# Minibinder substitutions against a 4Fe-4S ferredoxin-type domain

The target was a 4Fe-4S ferredoxin-type iron-sulphur binding domain from Syntrophomonadaceae.

Target sequence: MKVVAWTEYCLGCGLCEIYCAAQHDGYNGNVLKIFKKGRPMHRSRLLKAEQGTWLNTCMHCTHAPCINGCISGAIKRDPNGIVYVDYERCVGCYSCVMLCPHGHVRPWSERHQVLKCDLCRDTGLPSCVANCPNGALQLVD

Starting binder sequence: GPLPRPLLFLADDGRLVQVPVRKDGTVHVEVMDANNRPVRPKEALPPNSTEADVRELLASRGVDLDRFRRVPLRQ

The two are predicted to dock like this:
């Protein structure tokens, strides 16, 4: 299961990053609060290049180096194949940041933990998909 | 209005082939890596093009669509 991005449909508006940041870390979708300490802490990243604009987000790898390298066992796979961080166990060693070949895991220095897309598994609908104004993002199996 | 039925193909390694259908009826073919990054320029096909036409175009560019599976988009 992963989010697919369509460059043909992407407007480059950045709402996917905004709602990603707002969906996590206690903000409860409140987009006004995510700018409180500078830029939003979004887990997926909108990239722009000559070929277009697209959302770069975790692909929830079948053979996930982040799981295999996590020393505390904090990075897990759920029954739907979603790779996520158990923040009760994460100790902030950053091994997964260094091991991910795609740059999908980032340091979260304020909490001594990591930022990683979990497909918004608590709600069952990724906030980036739900709030894309032109249908450029889709959840696929 | 209702969206055209686009085509999405997925390889086991996460590469994608995307075929959006535009309002003018043209069909754009784009190849993506596993990170959703486009790795080839978009190519256009005539409005009445089929999956077989897409396969033929991709084969002429060294992309073997048989290594991909079609992914349904309206689940």
């Amino acid at each position: 299961m992963k989010v697919v991005a369509w460059t043909e449909y992407c407007l480059g508006c950045g709402l996917c990053e905004i709602y990603c940041a707002a969906q996590h870390d206690g903000y409860n979708g409140n987009v006004l609060k995510i700018f409180k300490k500078g830029r939003p802490m979004h887990r997926s990243r909108l990239l722009k290049a000559e070929q277009g604009t697209w959302l770069n987000t975790c692909m929830h790898c079948t053979h996930a180096p982040c799981i295999n390298g996590c020393i505390s066992g904090a990075i897990k796979r759920d029954p739907n194949g979603i790779v996520y961080v158990d923040y009760e166990r994460c100790v902030g060693c950053y091994s997964c940041v260094m091991l991910c070949p795609h740059g999908h895991v980032r340091p979260w220095s304020e909490r001594h933990q990591v930022l990683k897309c979990d497909l918004c598994r608590d709600t069952g609908l990724p906030s980036c998909v739900a709030n894309c104004p032109n249908g450029a993002l889709q959840l696929v199996d | 209005g209702p969206l055209p039925r686009p085509l999405l193909f997925l390889a086991d390694d996460g590469r994608l082939v995307q075929v959006p259908v535009r309002k003018d009826g043209t069909v754009h073919v784009e190849v993506m890596d596993a990170n959703n990054r486009p790795v080839r320029p978009k190519e256009a096909l005539p409005p009445n093009s089929t999956e077989a036409d897409v396969r033929e175009l991709l084969a002429s560019r060294g992309v073997d669509l048989d290594r991909f599976r079609r992914v349904p988009l309206r689940q």

All structures and changes in binding described here were computed, not measured.

1. Leu10His/Leu73Gln gave a predicted loss against the starting binder, which remained the baseline. On the binder's first strand, Leu10 had only grazed target Asp141, whereas histidine lay against target Lys2. Loop residue Leu73 had packed on target Trp6, and glutamine found no steady partner. Losing that hydrophobic contact may have outweighed the new one.

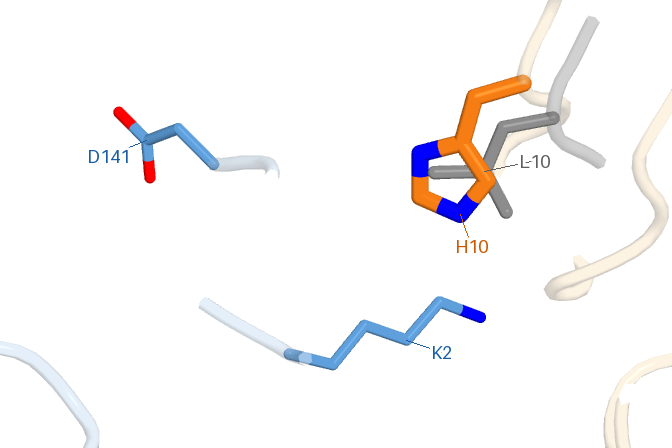
Leu10His near target Lys2 and Asp141, with the old side chain gray, the new one orange and target residues blue. These views use one predicted model apiece and draw its polar contacts as dashes; a bond that most other predictions lack is treated as absent in the text.

2. With Glu30Asp, computed binding went down, and the mutant could not be placed reliably on the target. Glu30, on the binder's third strand, had hydrogen-bonded to target Thr7. Aspartate has the same charge but is one carbon shorter, so reach probably mattered.

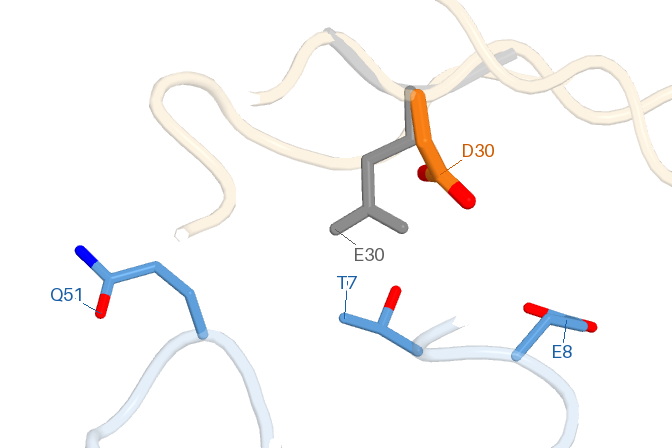
Glu30Asp beside target Thr7, Glu8 and Gln51.

3. Gln18Met/Ala34Tyr caused a large predicted loss and left the binding mode uncertain. On the binder's second strand, Gln18 had hydrogen-bonded to the backbone of target Ala5 and packed on target Trp6. Loop residue Ala34 had touched target Met59 and made a backbone hydrogen bond to target Lys2. Methionine lacks glutamine's amide and tyrosine needs far more room than alanine, so either could have been responsible.

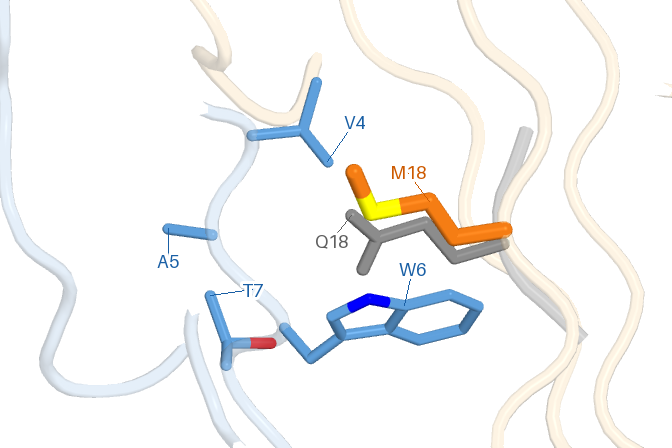
Gln18Met with target Val4, Ala5, Trp6 and Thr7.

4. The modelled interface deteriorated sharply with Asn35Ser/Arg37Glu, and no dependable arrangement emerged. In the binder loop after the third strand, Asn35 had hydrogen-bonded to target His102 and His104, while Arg37 had packed on target Trp54. Serine may have been too short, and glutamate is a poorer partner than arginine for an aromatic face.

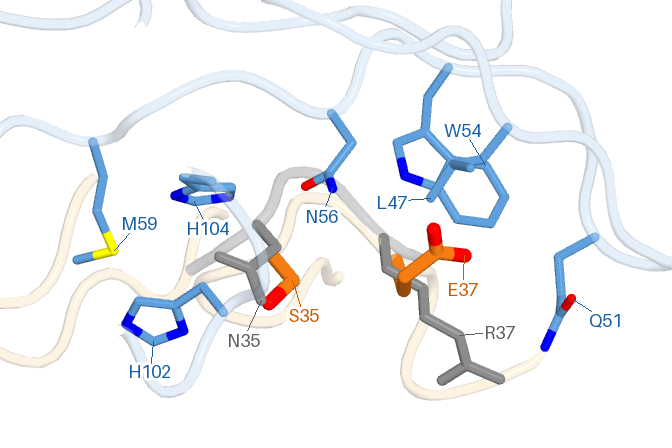
Asn35Ser/Arg37Glu laid onto the earlier design's pose, near target Trp54, His102 and His104.

5. Val19Thr/Asn36Asp sent computed binding far down, with no trustworthy pose. Val19, on the second strand, had only brushed target Trp6. Loop residue Asn36 had hydrogen-bonded to the backbone of target Val3, Ala5 and Leu55 and packed on target Val4, Ala5 and Trp54. Aspartate cannot donate side-chain hydrogen bonds and is costly to bury, making it the likelier cause.

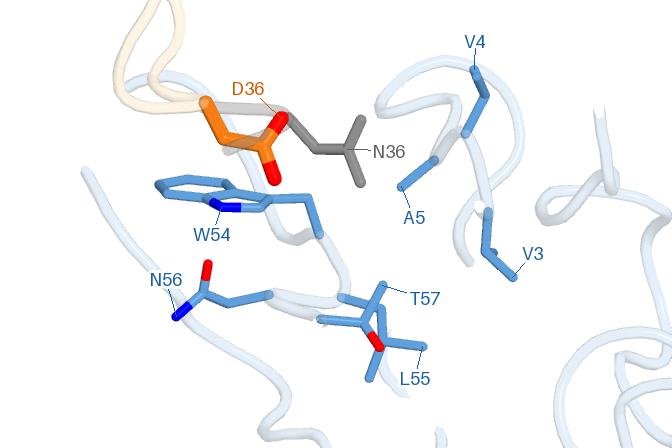
Asn36Asp laid onto the earlier design's pose, among target Val3, Ala5, Trp54 and Leu55.

6. Leu10Glu produced a predicted gain and became the baseline. Where leucine had scarcely met target Asp141, glutamate formed a salt bridge with target Lys2. This charge pairing apparently more than replaced the backbone hydrogen bonds to that lysine lost by binder Gly14 and Ala34. Binder His28 and Met32 also gained packing on target Glu8 and Trp54, respectively.

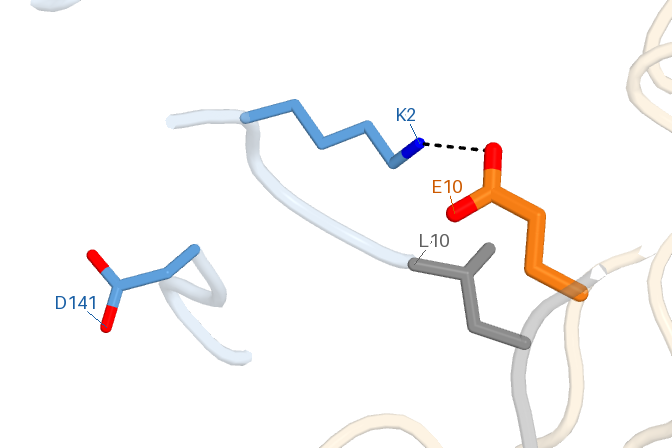
Leu10Glu with target Lys2 and Asp141.

7. Leu7Gln left computed binding essentially unchanged and was not adopted. Both side chains at this first-strand position made only glancing contact with target Trp6, which probably explains the tolerance.

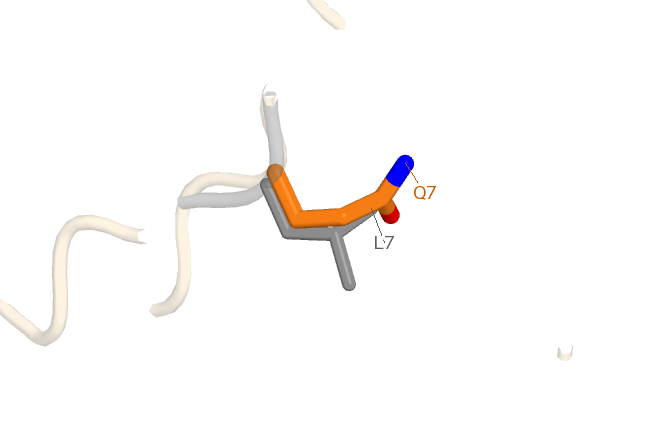
Leu7Gln, with no target residue close enough to be drawn.

8. With Leu7Gln/Lys42Pro the modelled interface improved, and both substitutions entered the baseline. Gln7 again stayed marginal and had been neutral alone, which pointed to the proline. Loop residue Lys42 had formed a salt bridge with target Glu8 and hydrogen bonds to target Thr7 and Gln51, whereas proline simply packed on that glutamate. However, binder Glu30 gained hydrogen bonds to the backbone of target Thr7 and Glu8, despite the latter's like charge. A stiffer loop may have helped it settle there.

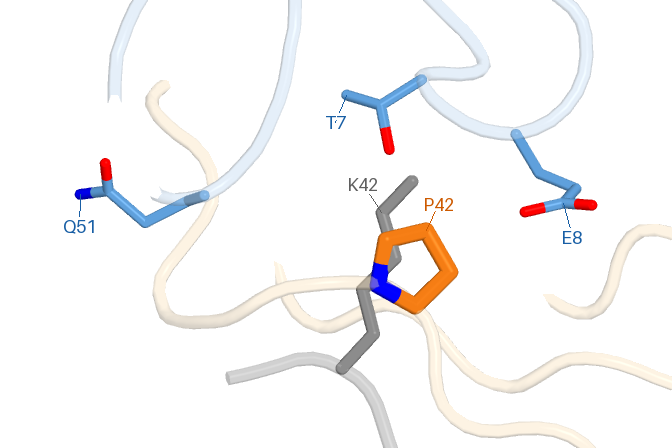
Lys42Pro beside target Thr7, Glu8 and Gln51.

9. His28Lys/Pro38Leu made no appreciable difference to predicted binding, so the baseline stood. On the third strand, lysine replaced histidine's hydrogen bond to target Glu8 with a salt bridge and kept the packing. In the loop, Leu38 retained proline's packing on target Gln51 and Trp54, lost that on target Thr7 and added a backbone hydrogen bond to target Gln51. These exchanges may have balanced out.

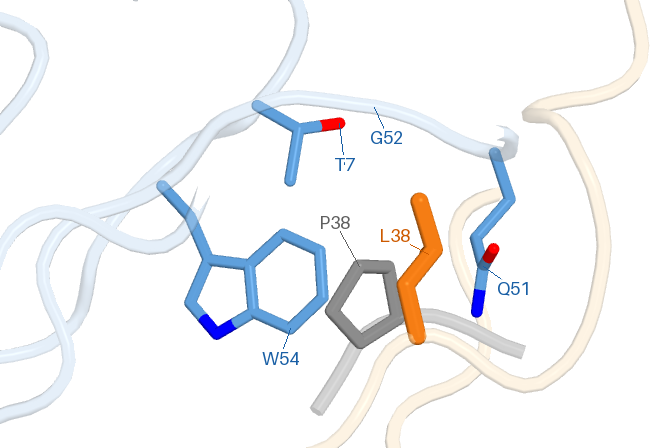
Pro38Leu with target Thr7, Gln51, Gly52 and Trp54.

10. A large predicted loss followed Ala34Leu/Arg40Lys, both in a binder loop. Ala34 had only skimmed target Met59 and His102, while leucine packed on that histidine and made a backbone hydrogen bond to it. Lys40 lost arginine's faint contact with target Gln51. Elsewhere, binder His28 lost its hydrogen bond to target Glu8 and binder Glu30 loosened from target Thr7, possibly a greater cost than the local gain.

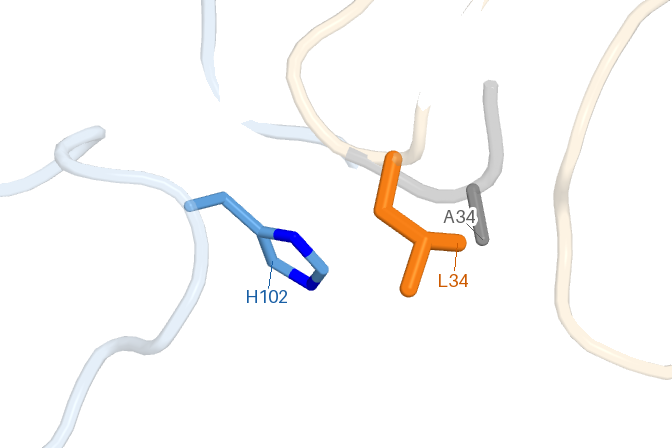
Ala34Leu against target His102.

11. Computed binding fell steeply for Gln18Arg/Glu30Lys, and the binder had no well-defined placement. Gln18 had bonded to the backbone of target Ala5, and Glu30 to that of target Thr7 and Glu8. Arginine is bulkier than glutamine, and lysine cannot accept hydrogen bonds as glutamate does. Any attraction to target Glu8 apparently failed to compensate.

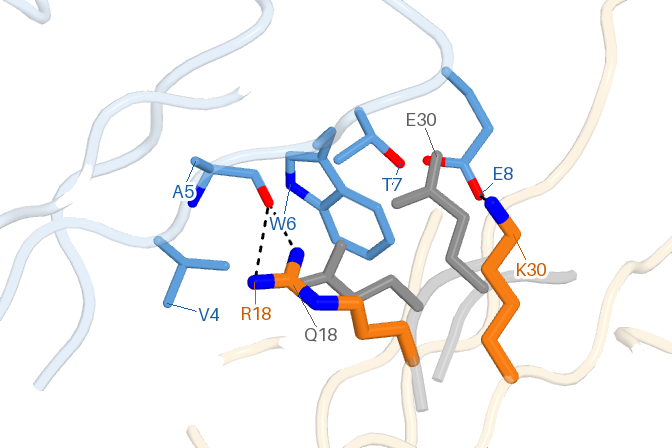
Gln18Arg/Glu30Lys along target Val4 to Glu8.

12. Glu10Asp/Glu30Asp made the modelled interface deteriorate severely. Asp10 lost the salt bridge to target Lys2. Asp30 kept a hydrogen bond to target Thr7 but lost the packing there and the bonds to the target backbone. Both charges were preserved, so side-chain length again seemed important.

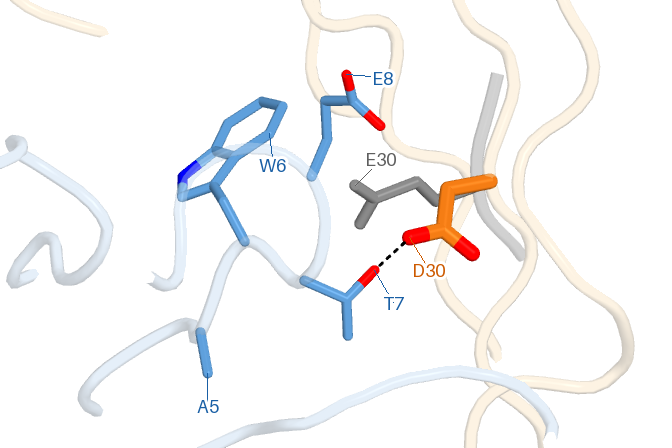
Glu30Asp with target Ala5, Trp6, Thr7 and Glu8.

13. Pro6Trp/Pro20Met brought a large predicted loss, without a credible docked structure. Both loop prolines had packed on target Trp6 and Tyr9, and Pro20 also on target Glu8. Compact, rigid rings plausibly suited this aromatic patch better than larger, more flexible residues.

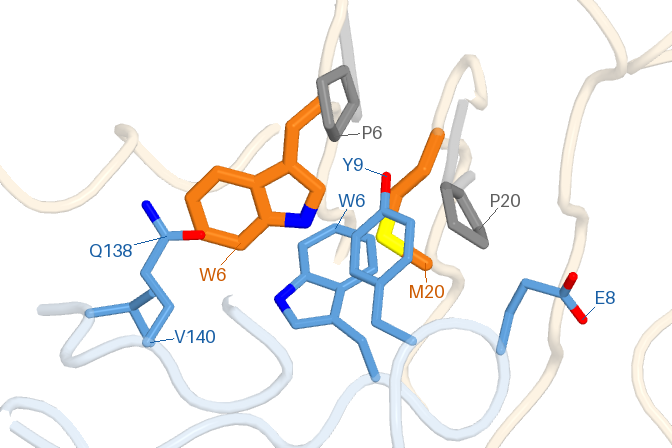
Pro6Trp/Pro20Met laid onto the earlier design's pose, around target Trp6, Glu8 and Tyr9.

14. For Pro38His/Arg74His, computed binding dropped heavily and the pose became unreliable. Pro38 had packed on target Thr7, Gln51 and Trp54. Near the binder's C-terminus, Arg74 had made a salt bridge with target Asp141 and a backbone hydrogen bond to target Gln138. Histidine, shorter than arginine and mostly neutral, would struggle to keep that bridge, and it may also have fitted position 38 less well than proline or leucine.

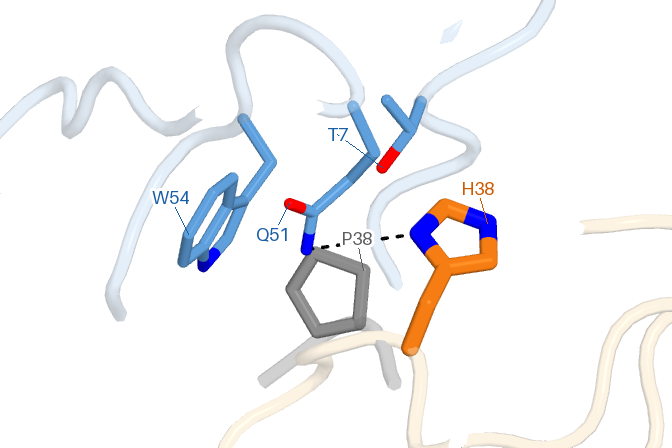
Pro38His beside target Thr7, Gln51 and Trp54.

15. Leu16Gln/Arg40Phe resulted in a large predicted loss. Before and after, second-strand residue 16 only grazed target Lys2 and Val4, and loop residue 40 only grazed target Gln51, so their own contacts did not explain it. As in mutant 10, binder His28 lost its hydrogen bond to target Glu8, and binder Glu30 its bond to the backbone of target Thr7.

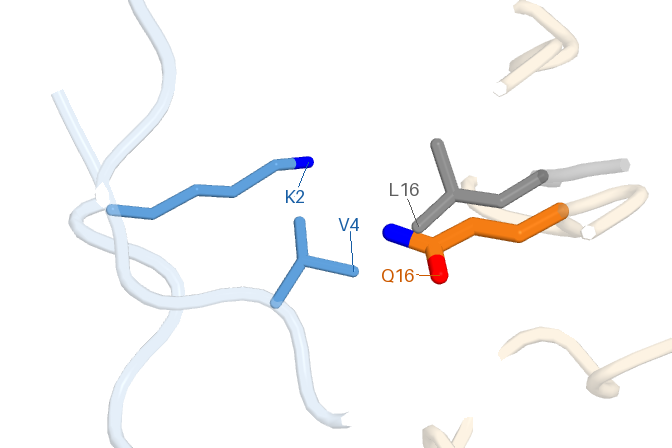
Leu16Gln near target Lys2 and Val4.

16. Leu8Trp alone drove computed binding far down, leaving no convincing complex. On the first strand, leucine had packed on target Val4 and Val140. The indole ring was probably too large for this hydrophobic spot.

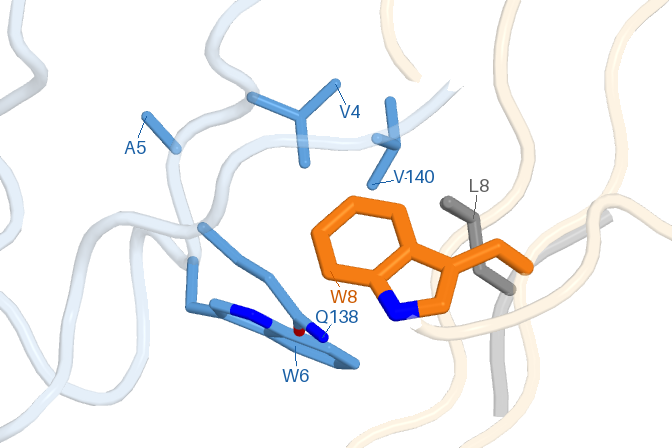
Leu8Trp among target Val4, Trp6, Gln138 and Val140.

17. His28Phe/Asn48Gly yielded a predicted gain and became the baseline. Phenylalanine kept histidine's packing on target Glu8 without the hydrogen bond, while loop residue 48 had no steady target contact in either form. The contacts did not explain the gain, which could have come from either substitution.

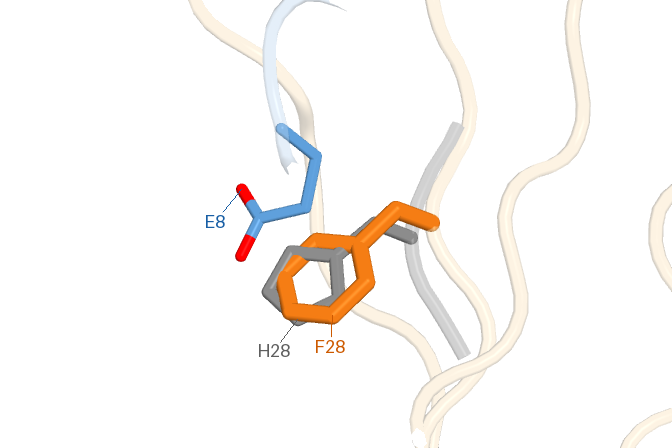
His28Phe against target Glu8.

18. The modelled interface deteriorated with Gln7Leu/Val39Thr, and the baseline was retained. Residue 7 still only brushed target Trp6, and loop residue 39 target Gln51, so contacts offered little explanation. The earlier neutral exchange at position 7 hinted at Thr39 as the cause, though it was never tested alone.

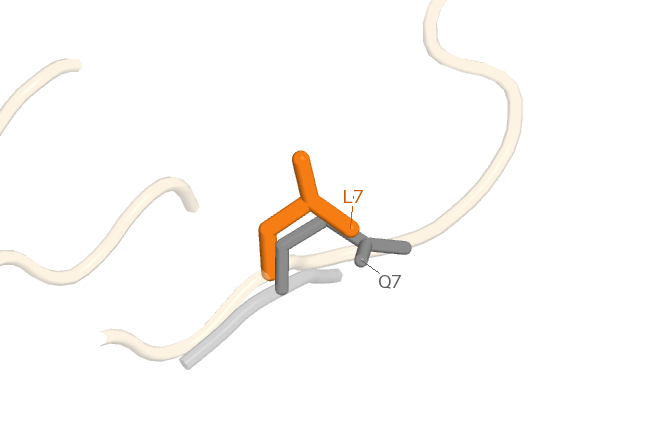
Gln7Leu, with no target residue near enough to be shown.

The best design was mutant 17, carrying Leu7Gln/Leu10Glu/His28Phe/Lys42Pro/Asn48Gly. Its interface was modelled with confidence, and its predicted binding was far better than that of the starting binder.

Final binder sequence: GPLPRPQLFEADDGRLVQVPVRKDGTVFVEVMDANNRPVRPPEALPPGSTEADVRELLASRGVDLDRFRRVPLRQ

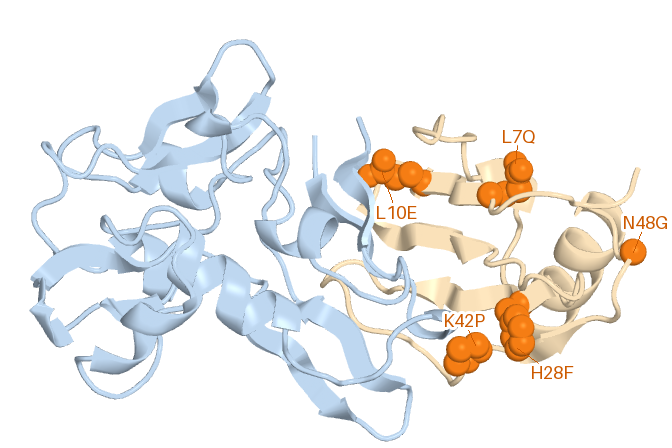
The final complex, with the target pale blue, the binder pale orange and side chains that differ from the start as orange spheres.

The predictions favored a binder that covered target Val4 to Tyr9 closely. This took binder prolines at 6 and 20 on the aromatic patch, a leucine-sized Leu8 against target Val4 and Val140, and Leu73 on target Trp6. Binder Gln18 and Glu30 supplied hydrogen bonds to the target backbone. Around target Glu8, the favored arrangement combined a salt bridge from binder Arg22 with packing from Phe28 and Pro42.

Long charged side chains were preferred opposite the target's termini, with binder Glu10 pairing with target Lys2 and binder Arg74 with target Asp141. In the binder's central loop, the models favored neutral amides at 35 and 36, facing target His102 and Asn56, with Arg37 and a nonpolar residue 38 on target Trp54.

The predictions argued most directly against shortening binder Glu30 or enlarging Leu8 to tryptophan. Paired substitutions also cautioned against shortening Glu10, adding bulk at 6, 20 or 34, charging 36, reversing the charge at 30 or 37, and replacing Gln18 or even the lightly engaged Arg40.